# Mutating a nanobody against the helical face of an addiction module antitoxin

The nanobody covered a mostly helical surface of an addiction module antitoxin from Campylobacterales, where exposed aromatic and aliphatic side chains lay between a lysine-rich stretch and an acidic patch. All structures here were modelled, and the effects on binding were predicted from those models rather than measured.

Target: MLDIYYENSFKADYKKLVKQGFDIDLLSTAIEYLINKIELPKKYKNHSLTGSFKGYFDCHLKPDCVLIYKIENNTLYLVRIGSHSNLFKSYK

Starting nanobody: QVQLVESGGGMVQPGGSLRLSCAASGFIFDLYIMHWVRRAPGKGPEWVSTIDTFEGDTYYADSVKGRFTISRDNAKNTLYLQMNSLKPEDTALYYCAKNNGGVRPGDLSPDYWGQGTQVTVSS

This is the structural model for those sequences.
């Protein structure tokens, strides 16, 4: 199983979503696949990012909620979570 | 497969202290909002305290503010309630509860409850 590391940016994003009523089980289910090194089902539309975000992945927890993560040194790094438009404003 | 097991209850005199523990398993503890809820004899459930995800903010019912302290140890998957200056009206079955977080602010509908641990405060 991978270790889990929560980046500060992820913690901030996540706390905001939880206050807005985000279904924590959506994230927890995706993390269970990832830490057990099981391929995410197709519905997550998991894909690698390009450019300055090379090495990171984007997966869709629901239509307007994505998880940005990377895996390195047996560790799952949770980087960002939220709506696609809001997250990519921050990376522009 | 989710389990919440409360312990640390008992009988104590007014003014006494107890520390409740809740051992959690079967879920990623860090991600979930956790609560203490109590049920006095002949009454419905009463929210006692909440701790946010990770090592986040804490919240208390007015009836326990200043006397009770909620905390969590995410490395040990354990939730705590330190209860000081106990009163007879604190007598209840105390449950830890896990919240999915999919509910609106102020709408606490926990996914799972433990079996509870009895706290009895009497002279």
């Amino acid at each position: 199983m991978l270790d889990i590391y929560y980046e500060n940016s992820f913690k901030a994003d996540y706390k905001k979503l939880v206050k807005q009523g985000f279904d924590i089980d959506l994230l927890s289910t995706a993390i269970e696949y990832l830490i057990n090194k099981i391929e995410l089902p197709k519905k997550y539309k998991n894909h690698s990012l390009t450019g300055s975000f090379k090495g990171y992945f984007d997966c869709h927890l629901k239509p307007d909620c994505v998880l940005i993560y990377k895996i390195e040194n047996n560790t799952l790094y949770l980087v960002r979570i939220g709506s696609h438009s809001n997250l990519f404003k921050s990376y522009k | 497969q989710v389990q919440l097991v409360e312990s640390g209850g008992g009988m104590v005199q007014p003014g006494g202290s107890l520390r409740l523990s809740c051992a959690a398993s079967g879920f990623i503890f860090d991600l979930y909002i956790m609560h203490w809820v109590r049920r006095a004899p002949g009454k419905g459930p009463e929210w006692v305290s909440t701790i946010d995800t990770f090592e986040g903010d804490t919240y208390y019912a007015d009836s326990v503010k200043g006397r009770f302290t909620i905390s969590r140890d995410n490395a040990k998957n354990t939730l705590y309630l330190q209860m000081n200056s106990l009163k007879p009206e604190d007598t209840a079955l105390y449950y830890c509860a896990k919240n999915n977080g999919g509910v609106r602010p102020g709408d606490l509908s926990p996914d799972y409850w433990g079996q509870g641990t009895q706290v009895t405060v009497s002279s």

Each design was built on and compared with the best one so far, called the reference, beginning with the starting nanobody. Mutations always refer to the binder, and numbering runs sequentially along each chain.

## Design 1: D30E+Y32F+N99D+P105L

The predicted effect of D30E+Y32F+N99D+P105L on binding was unfavorable. In CDR1, E30 preserved the hydrogen bond to target Y6. F32 still lay against target I24 and S28 but lacked the hydroxyl that had bonded to D25. CDR3 positions 99 and 105 had little or no contact either way. Binder K98 gained a salt bridge to target D25, apparently too little compensation, as binder F54 also left target F10.

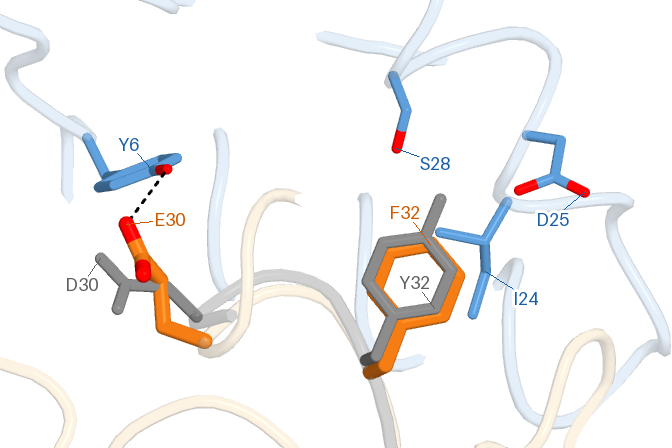
Y32F and D30E are shown with old side chains in gray, new ones in orange, and target Y6, I24, D25 and S28 in blue. Each close-up shows one of several predicted models, with close polar atoms joined by dashes; the text follows the consensus of the predictions, so the two can differ.

## Design 2: Y32F+I33L

Y32F+I33L amounted to a predicted setback. F32 kept target I24 but lost S28 and the hydrogen bond to D25. Next door, leucine only grazed target V18, where isoleucine had packed, suggesting that the branch position mattered. Binder N100 also lost hydrogen bonds to target D23 and the I24 backbone.

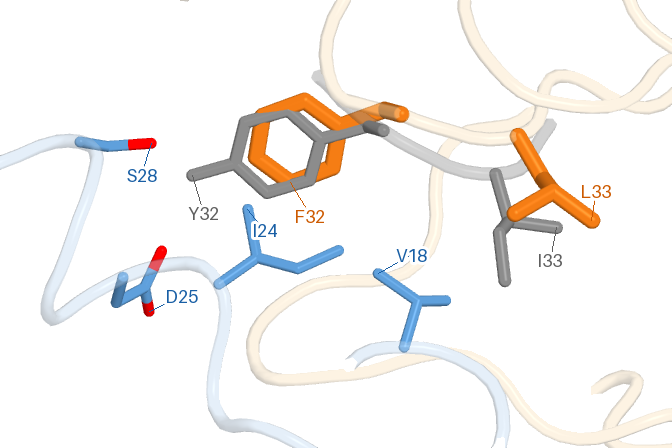
Y32F and I33L are shown beside target V18, I24, D25 and S28.

## Design 3: D30A+D52Y+E55G+G101R

With D30A+D52Y+E55G+G101R, the nanobody was predicted to bind more strongly, and this became the reference. In CDR2, D52 had made no lasting contact, whereas Y52 reached target V18 and K19, whose hydrocarbon portions suit an aromatic ring. Binder D57 also gained a salt bridge to that lysine. In CDR3, R101 brought a positive side chain against target D23.

A30 still touched target Y6 without the hydrogen bond, G55 merely brushed target K15, and the binder's N100 side chain lost its bonds to target D23 and I24. Added packing and better charge matching plausibly outweighed the losses, though no mutation was isolated.

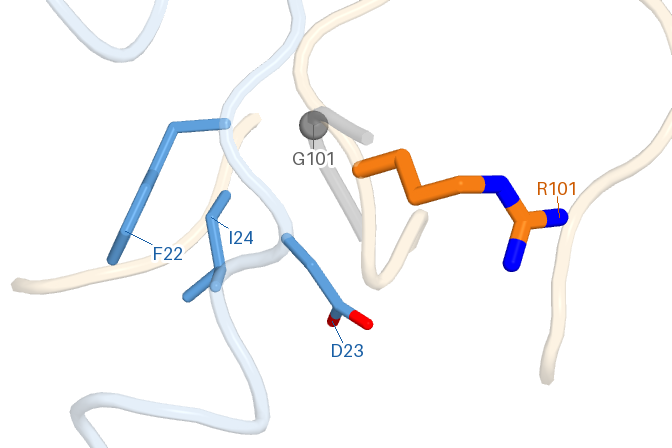
G101R is shown with target F22, D23 and I24.

## Design 4: I28F+F54W+G55D+N100A

With I28F+F54W+G55D+N100A, the modelled hold on the target loosened. F28 added contacts with target S28 and I35, and D55 formed a salt bridge with target K15. However, W54 traded target Y6 for K15 and V18, while A100 could not replace asparagine's hydrogen bond to target D25. Binder L31 and Y52 also lost packing, so the larger rings may have disturbed the surrounding fit.

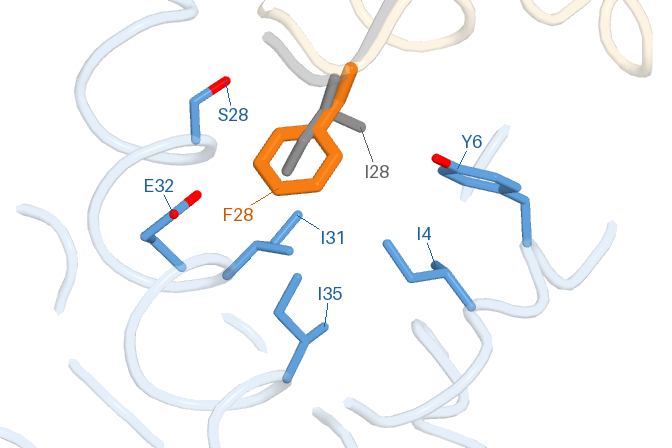
I28F is shown among target I4, Y6, S28, I31, E32 and I35.

## Design 5: F54Q+D57E

The computed verdict on F54Q+D57E was strongly unfavorable. In the reference, CDR2 used F54 to cover target Y6, K11 and Y14, and D57 to pair with target K19. The variant could not be placed reliably, leaving its contacts unknown. Replacing a ring with a polar amide beside the target tyrosines was a plausible cost, although the longer acid may also have contributed.

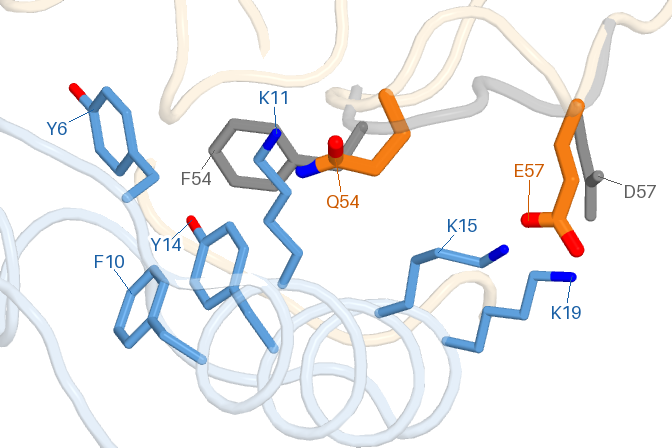
F54Q and D57E are overlaid on the reference pose near target Y6, K11, Y14 and K19.

## Design 6: I28L+A30F+Y32H+T53M

I28L+A30F+Y32H+T53M came out as a setback in the predictions. F30 reached beyond target Y6 to I4 and L78, and M53 beyond target Y14 to K15 and V18. Meanwhile, L28 exchanged target I4 for S28, and H32 retained only target I24. The extra coverage apparently did not make up for the tyrosine's contacts with target D25 and S28.

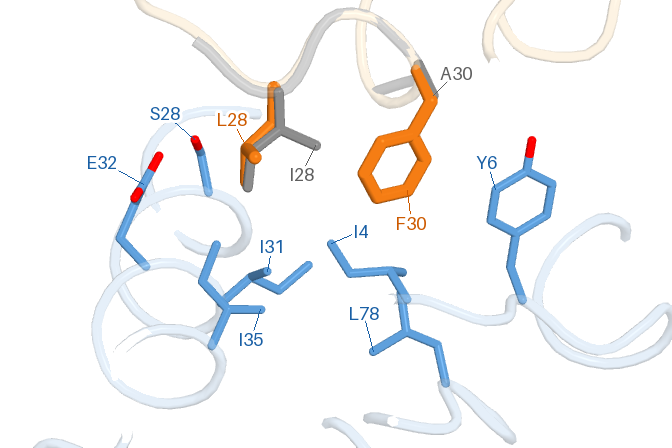
I28L and A30F appear with target residues including I4, Y6, I31 and L78.

## Design 7: Y32K+D57I

After Y32K+D57I, the nanobody was expected to bind much less strongly. K32 abandoned target I24, D25 and S28 and only skimmed E32. I57 lay against target Y14, K15 and V18 but had no charge to pair with K19. The binder shifted, with its I28 leaving target I4 and I31, suggesting that the original side chains had helped set its position.

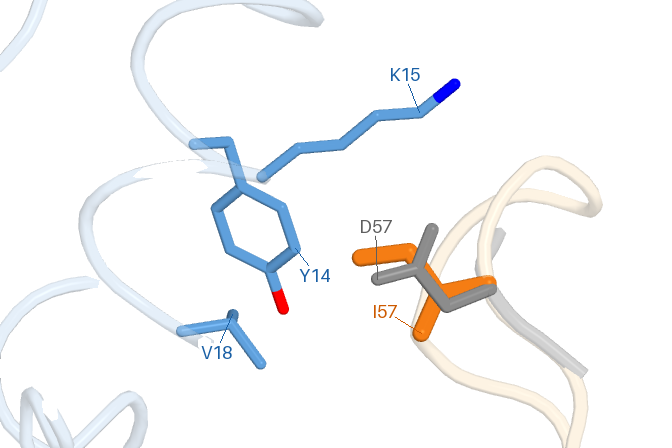
D57I is shown by target Y14, K15 and V18, with the old binder overlaid on the new pose.

## Design 8: I28L+L31V+Y32T+T53N

The predicted grip loosened sharply with I28L+L31V+Y32T+T53N. L28 lost target I4 and E32, the shorter V31 lost target S28 and I31, and T32 kept only a glancing contact with target I24. N53 still met target Y14, but neighboring binder F54 no longer did. Together, the changes probably left CDR1 too poorly shaped to cover this hydrophobic surface.

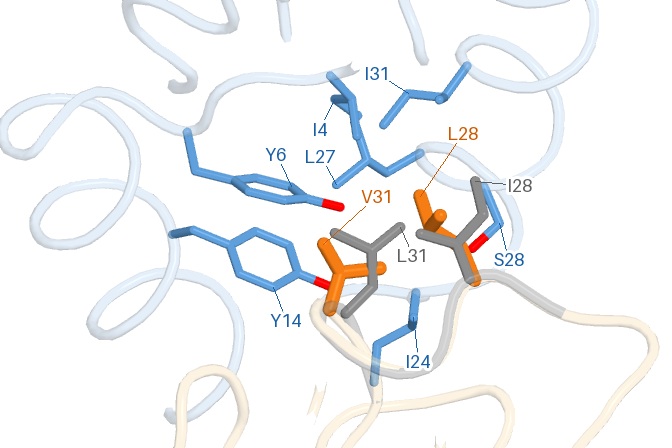
L31V and I28L appear with target I4, Y6, Y14, L27, S28 and I31.

## Design 9: Y32E+G102Q

Y32E+G102Q was judged strongly unfavorable for predicted binding. E32 scarcely reached target I24 and S28, and it replaced a hydrogen bond donor to target D25 with a potentially repulsive charge. Q102 touched target V18 and G21 but gave up glycine's backbone hydrogen bond to target F22. Binder I28 and L31 lost packing as well.

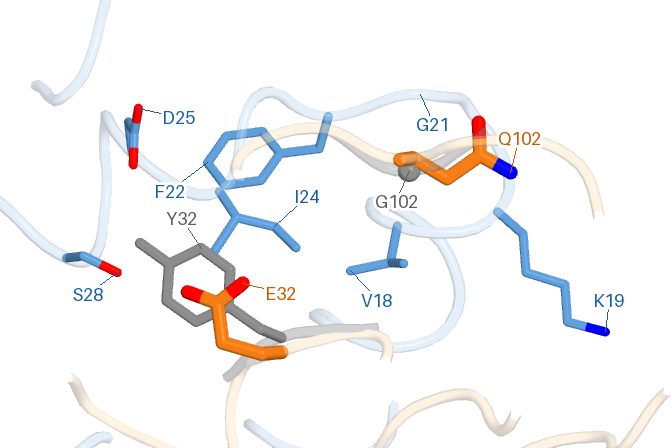
G102Q and Y32E are shown near target V18, G21, F22, I24, D25 and S28.

## Design 10: L31Y+F54Y+R101K+G102L

The prediction for L31Y+F54Y+R101K+G102L was a large setback. No dependable pose emerged. In the reference, L31 had nestled among target Y6, Y14, L27, S28 and I31, where tyrosine might have been too bulky. The other mutations added a hydroxyl near the target tyrosines, shortened the cation at target D23 and replaced the flexible glycine at target F22. Any could have contributed.

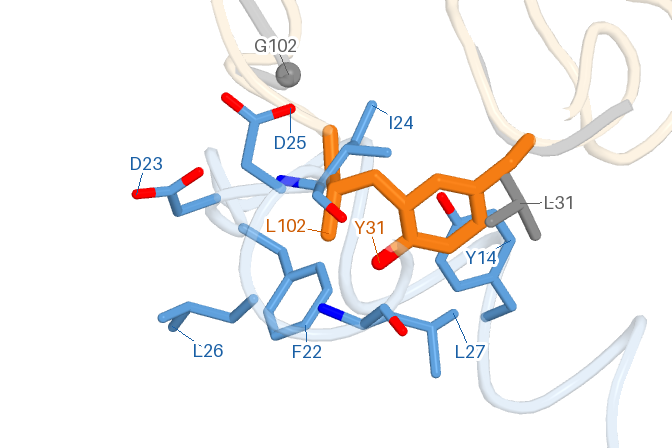
L31Y and G102L are overlaid on the reference pose with target Y14, F22, D23, I24 and L27.

## Design 11: N99G+R104G

Carrying N99G+R104G, the nanobody was predicted to bind more strongly, and it became the new reference. Position 99 only brushed target I24 before and after, and position 104 had no persistent contact. The gains lay elsewhere: binder I33 reached target I24, and the side chain of binder N100 regained hydrogen bonds to target D23 and the I24 backbone, replacing a bond between backbones. Glycine's conformational freedom may have let CDR3 settle better, though either mutation could have been responsible.

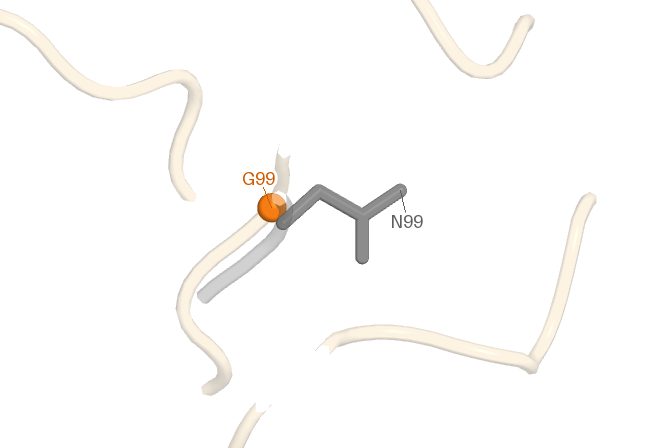
N99G is shown with no target residue close enough to draw.

## Design 12: V103G+S109A

V103G+S109A left the computed hold about unchanged and was not carried forward. Neither CDR3 position engaged the target consistently before or after, which probably explains why trimming them mattered little.

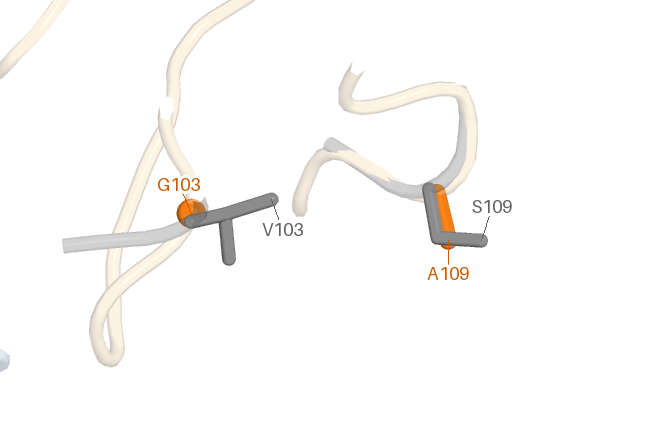
V103G and S109A are shown without any nearby target residue.

## Design 13: P105I+P110I

The call on P105I+P110I was neutral for predicted binding, so the reference stayed. Neither the prolines nor the isoleucines made lasting target contacts. Binder N100 lost its side-chain contacts with target D23 and I24 and returned to a backbone bond with I24. The contacts did not explain why this carried no clear cost, a reason for caution about crediting N100 alone for design 11.

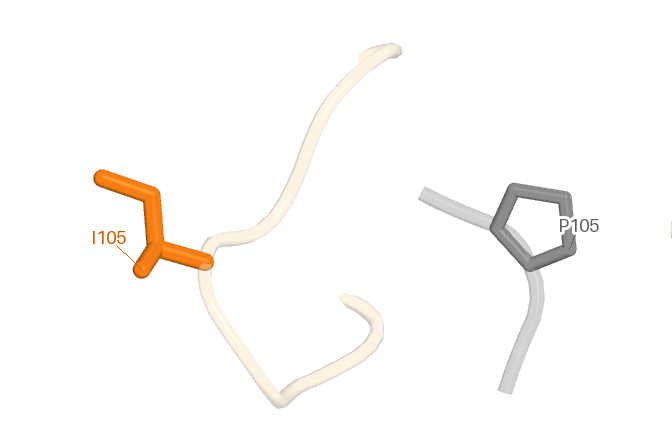
P105I is shown with the old binder overlaid on the new pose and no target residue in range.

## Design 14: A30K+N100F

A30K+N100F was a major predicted setback. K30 touched target Y6, as alanine had. N100 had hydrogen bonded to target D23, D25 and the I24 backbone, whereas F100 only grazed target F22 and I24. A phenyl ring cannot satisfy those polar groups, making it the likelier cause, though binder I28 also lost target I4. A new salt bridge from binder K98 to target D25 did not rescue the design.

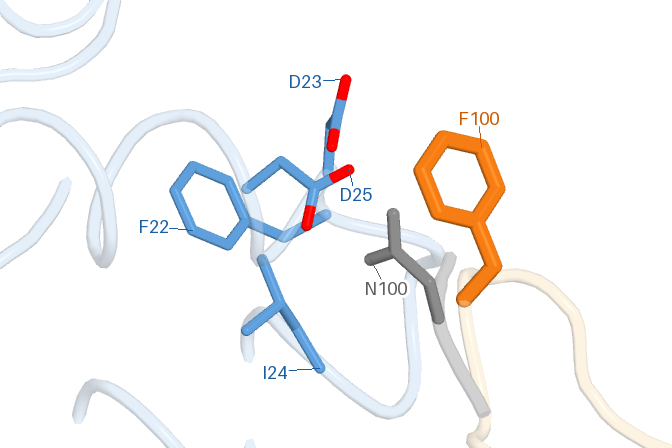
N100F is shown beside target F22, D23, I24 and D25.

## Design 15: A30V+L31V+Y32R+G102N

Far weaker binding was predicted for A30V+L31V+Y32R+G102N. Its placement was too uncertain to assign contacts. The mutations added bulk beside target Y6 and near G21, shortened the leucine that spanned target Y14 and I31, and removed the tyrosine bonded to target D25 and S28. A disrupted CDR1 fit was a reasonable guess.

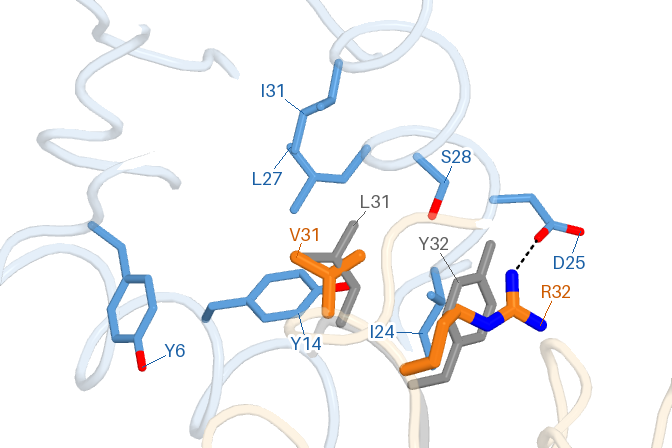
L31V and Y32R appear with target Y14, I24, D25, L27, S28 and I31.

## Design 16: Y32W+I33W+T53Y+D57E

With Y32W+I33W+T53Y+D57E, the modelled grip slackened greatly. W33 retained target V18 and I24, and Y53 extended from target Y14 to K15 and V18. But W32 held only target I24, losing tyrosine's hydrogen bonds, and E57 lost the salt bridge to target K19 despite keeping its charge. Binder L31 and Y52 also shed some earlier contacts, consistent with crowding by the larger rings.

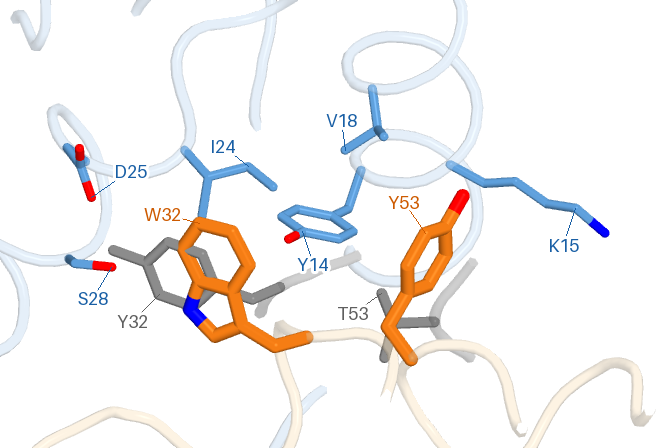
Y32W and T53Y are shown with target Y14, K15, V18, I24, D25 and S28.

## Design 17: I28V+G56M+D57L+G99D

I28V+G56M+D57L+G99D received a strongly unfavorable binding prediction. Without a trustworthy pose, only the old contacts offered clues. Valine shortened a side chain that had reached target I4, I31 and E32, and leucine removed the charge paired with target K19. Both glycines had hardly touched the target, but replacing them may have restricted their loops.

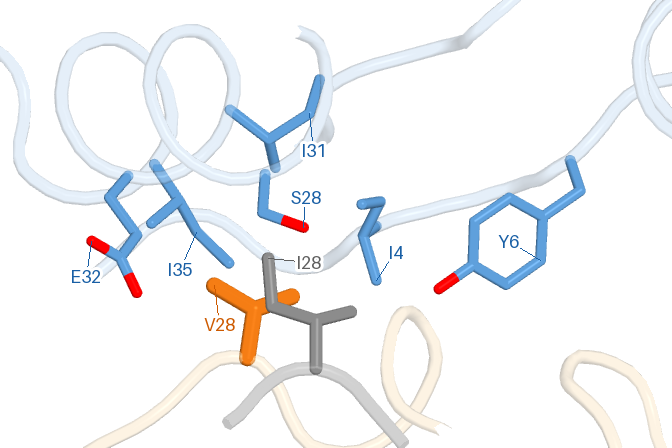
I28V is shown among target I4, Y6, S28, I31, E32 and I35.

## Design 18: I33V+G55E+N100S+R101K

I33V+G55E+N100S+R101K added up to a large computed setback. E55 gained a salt bridge to target K11, but V33 lost target V18 and I24, S100 lost asparagine's hydrogen bond network, and K101 no longer paired with target D23. These substitutions kept their chemical class, so reach and geometry appeared to matter too.

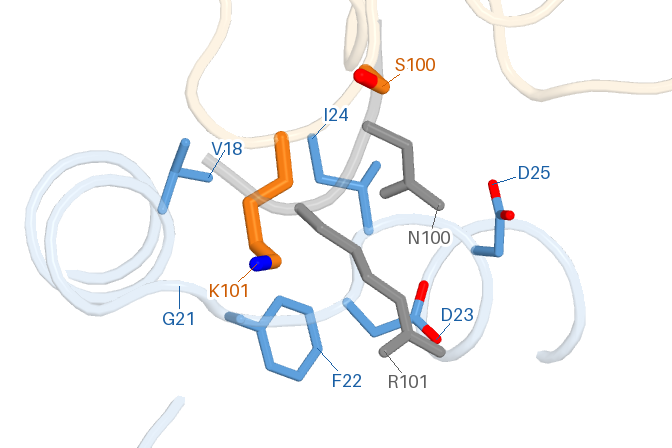
R101K and N100S appear beside target V18, G21, F22, D23, I24 and D25.

## The best design and what this target wants

Design 11 was the best overall, with far better predicted binding than the start. It carried D30A+D52Y+E55G+N99G+G101R+R104G.

Final nanobody: QVQLVESGGGMVQPGGSLRLSCAASGFIFALYIMHWVRRAPGKGPEWVSTIYTFGGDTYYADSVKGRFTISRDNAKNTLYLQMNSLKPEDTALYYCAKGNRGVGPGDLSPDYWGQGTQVTVSS

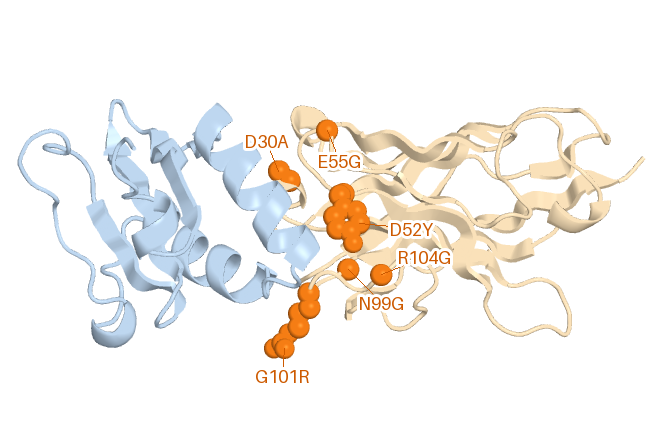
The final complex is shown with the target in pale blue, the binder in pale orange, and side chains that differ from the start as orange spheres.

The predictions favored a closely fitted hydrophobic center with specific polar contacts around it. In CDR1, that meant aliphatic I28, L31 and I33 over target I4, Y14, V18, I24, L27 and I31. Binder Y32 supplied both a ring for target I24 and a hydroxyl for D25 and S28, and every design that replaced it fared worse.

In CDR2, they favored aromatic Y52 against target V18 and K19, F54 against target Y6 and Y14, and the short acid D57 opposite target K19. In CDR3, they favored the N100 amide and positive R101 at the target's acidic D23 to D25 stretch, with glycines at binder positions 99, 102 and 104. Binder positions 103, 105, 109 and 110 tolerated the changes tried.

Because mutations always came in groups, these preferences remain inferences. Taken together, the predictions argued against shrinking the aliphatic contacts, enlarging rings that already fitted, and trading established hydrogen bonds or salt bridges for extra hydrophobic coverage.